Target, an acyltransferase from Bacteroidales (possibly one domain of it): MNIWASILKCFGWEVKITAEQRNKCVICVAPHTSNWDFIIGLLAYRSKGRKANFLMKKFWFFFPLGILLKHLGGIPVNRKPKPGKSSYSLTESIISRFKETDYMNLAVTPEGTRSARAEWKTGFIYIALGAGVPIQLGIIDYKNKQVIINDEFIPTGDVQKDIELIKTFYSNYKQAAKYPENFLTF

Starting design, a 67-residue minibinder: DDEEEERKRKIMKKILKELLKIYKKKGGGSEEDIDELLILVLLAIGAVEDPEFYPVYLKFYKKFKKQ

The site is largely helical and hydrophobic, and the binder meets it with three helices. Helix 1 lies against the target's Phe59, Trp60, Phe62, Pro64 and Leu65. Helix 2 runs from the target's Ile3, Trp4 and Ile7 and its Leu68, His71 and Leu72 across to Trp60. The next loop and helix 3 reach the target's Asn35, Trp36, Ile39 and Phe11, with polar links to Lys178 and Tyr179. All structures here are computed models of the complex, and all binding outcomes are predictions from them, not measurements.

## Variant 1: L37V/L43I/D50N/F53Q

With L37V/L43I/D50N/F53Q, the binder is predicted to bind far more weakly than the starting design. The model cannot place it reliably, so only the old contacts can guide us. The binder's Phe53 rests against the target's Asn35, Trp36 and Ile39, while its Asp50 hydrogen-bonds to Asn35. Binder Leu37 meets target Leu68, and binder Leu43 grazes target Ile39. Trading a well-seated aromatic ring for a polar glutamine is a plausible cause, but the four mutations cannot be separated.

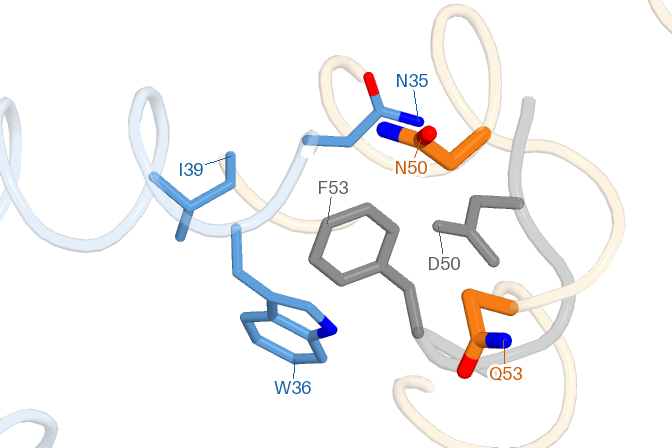
F53Q and D50N laid onto the earlier pose beside target Asn35, Trp36 and Ile39, with old side chains gray, new ones orange and target residues blue. Only one of the repeated predictions is pictured each time, with dashes for its possible hydrogen bonds; a bond that most other predictions lack is treated as absent in the text.

## Variant 2: I34L/L38M/E49D/E52N

I34L/L38M/E49D/E52N is expected to be a weaker binder than the starting design. On helix 2, Leu34 skims the target's His71 just as isoleucine does. Met38 keeps the target's His71 and Leu72 but exchanges Leu68 for Trp4. The shorter Asp49 no longer holds the target's Trp60. On helix 3, Asn52 gives up the glutamate's salt bridge to target Lys178 and its hydrogen bonds to Trp36 and Tyr179. The losses at 49 and 52 are the most visible, though neither is shown to be the cause.

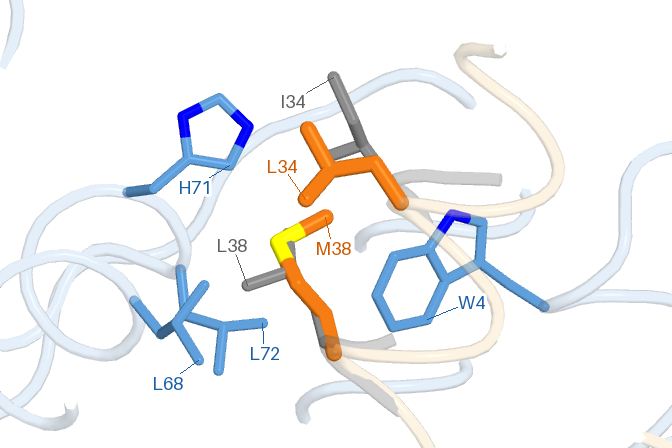
L38M and I34L with target Trp4, Leu68, His71 and Leu72.

## Variant 3: I34A/L38F/F53I/F60P

The combination I34A/L38F/F53I/F60P is predicted to bind much worse than the starting design, and its placement is uncertain. Proline removes the binder's Phe60 ring from the target's Ile7 and Phe11, and may also break helix 3. Isoleucine at 53 offers less flat surface to the target's Trp36. On helix 2, phenylalanine at 38 may crowd the target's Leu68, His71 and Leu72, while alanine shortens the reach of position 34. Any of these could contribute.

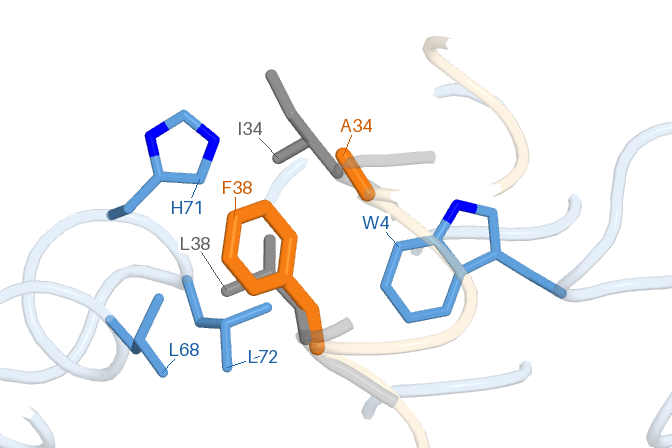
L38F and I34A with target Trp4, Leu68, His71 and Leu72.

## Variant 4: I34Q

I34Q alone scores far below the starting design in predicted binding, and no dependable complex emerges. The binder's Ile34, on helix 2, only brushes the target's His71, so its contacts do not explain so large a drop. Perhaps this position needs a nonpolar side chain to support the binder's fold or to cover the edge of the interface.

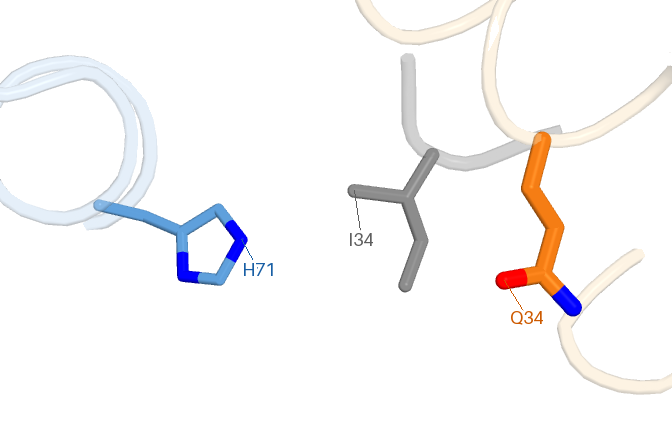
I34Q laid onto the earlier pose beside target His71.

## Variant 5: I34F/G46A/V56T/K66N

I34F/G46A/V56T/K66N is predicted to bind more tightly than the starting design, and it becomes the working design. The binder's Phe34 now sits firmly against the target's Leu68 and His71, in keeping with a nonpolar preference there. Ala46 makes light contact with target Ile39, and alanine generally steadies a helix better than glycine. On helix 3, Thr56 keeps target Trp36 but loses Phe11, and position 66 stays clear of the target. The binder's Glu52 also loses its hydrogen bond to Tyr179. Phe34 is an attractive explanation for the gain, but the credit belongs to the set.

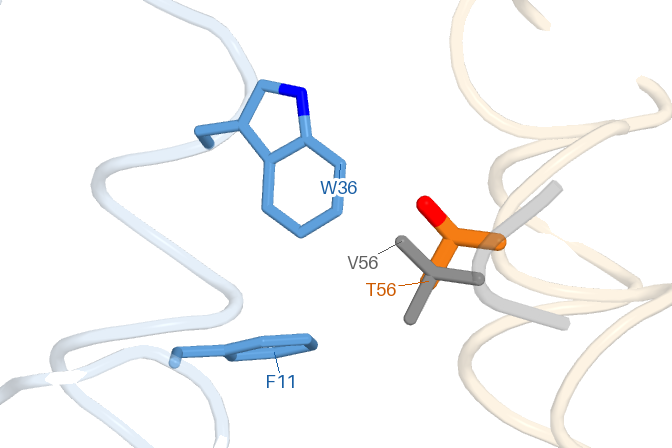
V56T with target Phe11 and Trp36.

## Variant 6: E36M

E36M is predicted to bind about as well as the working design and is not kept. In that design, Glu36 on helix 2 only grazes the target's Ile3. Methionine extends this to Ile7, still lightly, and the binder's Thr56 picks up target Phe11. The position seems too peripheral for extra hydrophobic surface to pay.

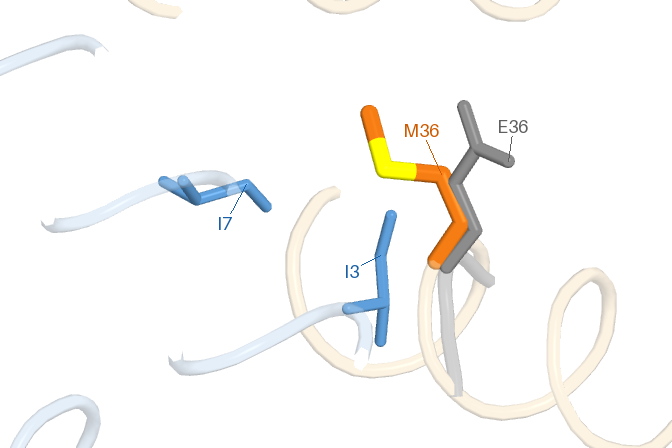
E36M with target Ile3 and Ile7.

## Variant 7: K8A

Predicted binding is essentially unchanged by K8A, so the working design stands. Lysine and alanine at this helix 1 position both make only glancing contact with the target's Trp60, which suggests that the long, charged side chain adds little. The hydrogen bond from binder Asp35 to target Trp4 disappears without evident cost.

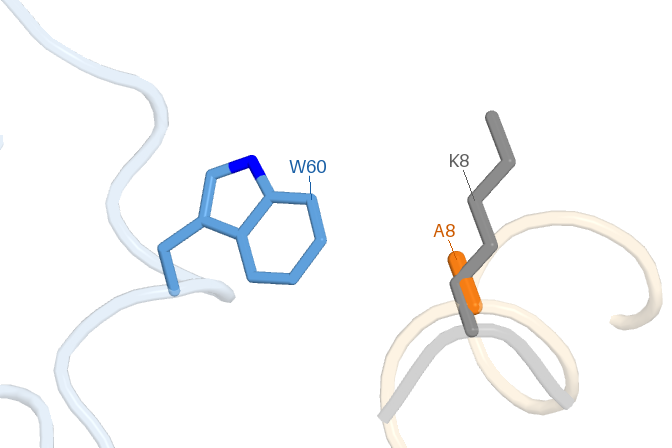
K8A with target Trp60.

## Variant 8: L16Y/E36D/E49D/F53I

L16Y/E36D/E49D/F53I is expected to be a far weaker binder than the working design, and the model finds no convincing placement for it. In the working design, the binder's Glu49 lies against target Trp60, hydrogen-bonds to it and forms a salt bridge with Lys57. Aspartate may be too short for this. The variant also takes the Phe53 ring away from the target's Asn35, Trp36 and Ile39, puts a bulky tyrosine where Leu16 meets target Pro64 and Leu65, and shortens the peripheral Glu36. Every variant so far that replaces Phe53 fares very poorly, though always with other mutations present.

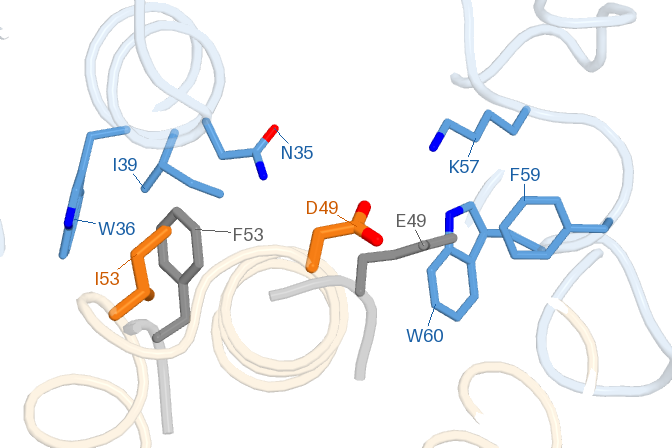
F53I and E49D with target Asn35, Trp36, Ile39, Lys57, Phe59 and Trp60.

## Variant 9: T56F

T56F scores level with the working design in predicted binding and is set aside. Threonine and phenylalanine at this helix 3 position both lean on the target's Trp36, and the larger ring finds no new partner. The Asp35 hydrogen bond to target Trp4 again drops out. Position 56 appears to accept bulk without profiting from it.

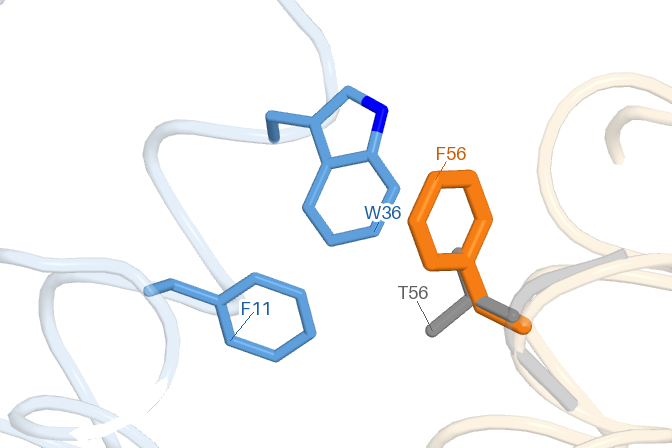
T56F with target Phe11 and Trp36.

## Variant 10: K8I/L16A/V48I/E52D

K8I/L16A/V48I/E52D is predicted to bind neither better nor worse than the working design, which stays in place. On helix 1, Ile8 settles against the target's Phe59 and Trp60, and Ala16 still meets Pro64 and Leu65. The binder's Lys17 and Leu20 now reach target Pro64, and Leu20 also reaches Leu68. Ile48 keeps the valine's contact with target Trp60.

Against these gains, Asp52 loses the glutamate's links to target Trp36 and Lys178. The binder's Arg9 loses a hydrogen bond to the Phe59 backbone, while its Met12 loses contact with Trp60 and its Glu49 no longer hydrogen-bonds there. New hydrophobic packing may be offsetting the losses.

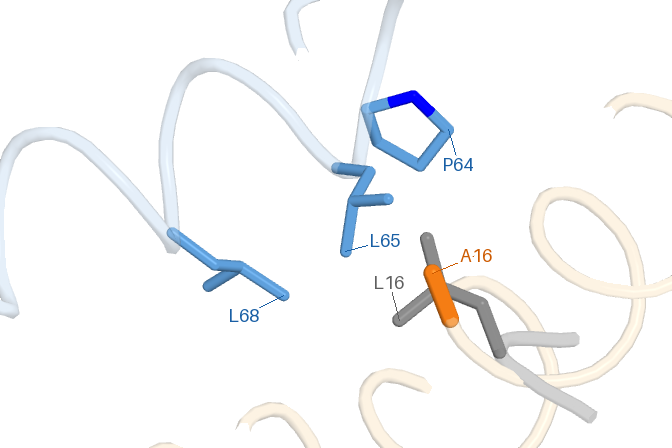
L16A with target Pro64, Leu65 and Leu68.

## Variant 11: L42A

L42A is expected to be a stronger binder than the working design, and it takes over that role. The binder's Leu42, in the middle of helix 2, presses against the target's Phe38, Ile39 and Leu42. Alanine touches these and target Leu72 only lightly. Since this is the only mutation, the gain is its own, although lighter contact does not obviously explain it. The leucine may be a little too large, with alanine letting the helix seat more comfortably.

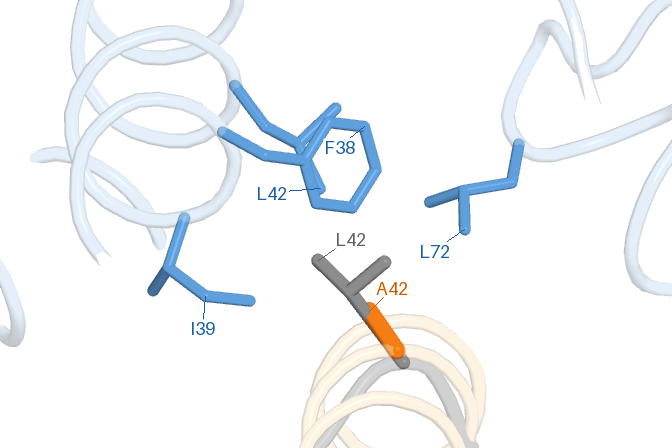
L42A with target Phe38, Ile39, Leu42 and Leu72.

## Variant 12: L38E

With L38E, the design is predicted to bind worse, and the mutation is dropped. The binder's Leu38 nestles among the target's Leu68, His71 and Leu72. Glutamate keeps Leu72 and gains a salt bridge to target Arg46 and a hydrogen bond to His71, but both it and the neighboring Leu37 lose Leu68. The new polar bonds apparently do not repay the lost packing and the cost of stripping water from a charge.

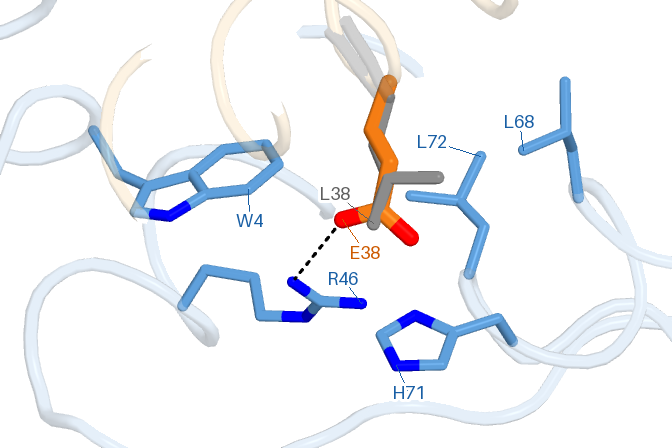
L38E with target Trp4, Arg46, Leu68, His71 and Leu72.

## Variant 13: L38K

L38K is predicted to bind much more weakly than the working design, which keeps its leucine. Lys38 holds no lasting contact with the target, and the binder shifts position. Binder Asp35 loses its hydrogen bond to target Trp4, and binder Ile39 loses target Leu43. Both charges therefore do worse than leucine here. Lysine may suffer more because the target's Arg46, which can partner a glutamate, would repel it.

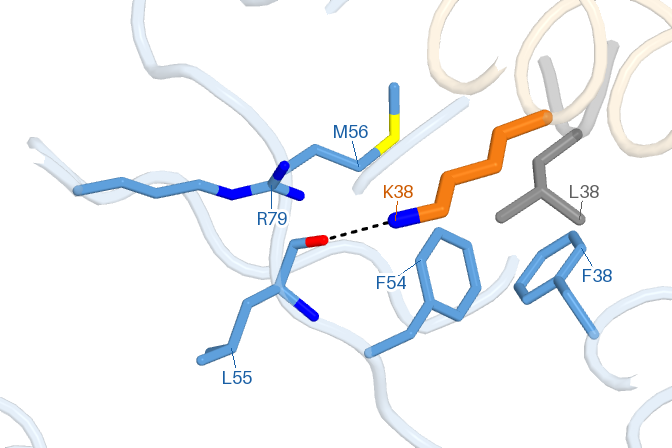
L38K with the old binder laid onto the new pose, beside target Phe38, Phe54, Leu55, Met56 and Arg79.

## Variant 14: F60W

F60W is expected to be a comparable binder to the working design and is not carried forward. The binder's Phe60, on helix 3, covers the target's Ile7 and Phe11. Tryptophan keeps Ile7 and swaps Phe11 for Cys10, which looks like an even trade of nonpolar surface.

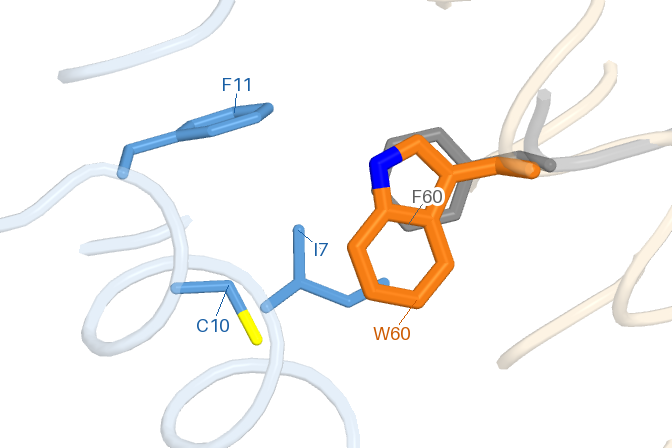
F60W with target Ile7, Cys10 and Phe11.

## Variant 15: D50E

D50E is predicted to bind about as tightly as the working design, so aspartate stays. In the loop between helices 2 and 3, either acid hydrogen-bonds to the target's Asn35. The longer glutamate also rests against that residue, to no clear benefit.

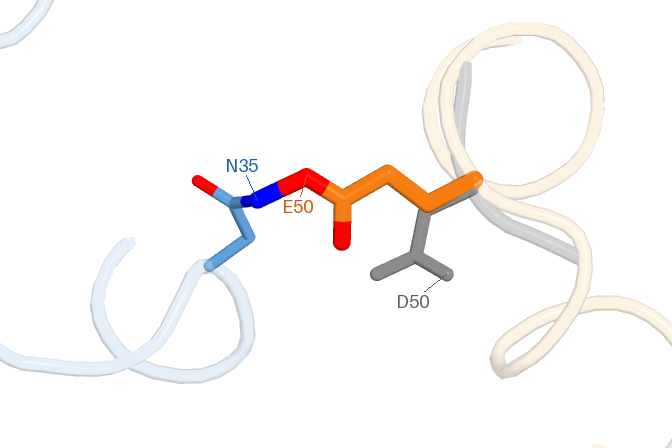
D50E with target Asn35.

## The resulting design

The best design overall is variant 11, which carries I34F/L42A/G46A/V56T/K66N. It is predicted to bind more tightly than the starting design, and its interface is modeled with confidence.

Final sequence: DDEEEERKRKIMKKILKELLKIYKKKGGGSEEDFDELLILVALAIAAVEDPEFYPTYLKFYKKFKNQ

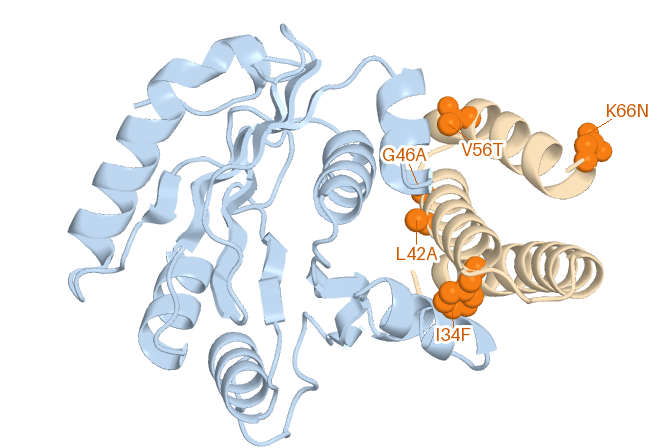
The whole final complex, with the target pale blue, the binder pale orange and side chains that differ from the start as orange spheres.

## What this target wants

The predictions favor a hydrophobic helix 2 with side chains sized to fit. The clearest preferences are leucine at binder position 38, against the target's Leu68, His71 and Leu72, and a small alanine at 42, opposite the target's Phe38, Ile39 and Leu42. Position 34 appears to need a nonpolar residue, with phenylalanine in the best design. Binder Ile39 and Ile45 extend this face, and Met12 and Leu16 on helix 1 cover the target's patch around Leu65, though 12, 39 and 45 are untested.

On helix 3, the models support an aromatic residue at 60, over target Ile7, and less directly Phe53, against target Trp36. An acid of either length at 50 pairs with target Asn35. Glutamates at 49 and 52 reach target Trp60 and Lys178 where shorter replacements lose contact, but their individual worth is unresolved.

The predictions argue against a charge at 38, especially lysine, and against glutamine at 34. Replacing Phe53 and putting proline in helix 3 also look risky, although both appear only alongside other mutations. The single substitutions at 8, 36 and 56 bring no predicted gain, so fit in the core of this interface seems to matter more than extra contact at its rim.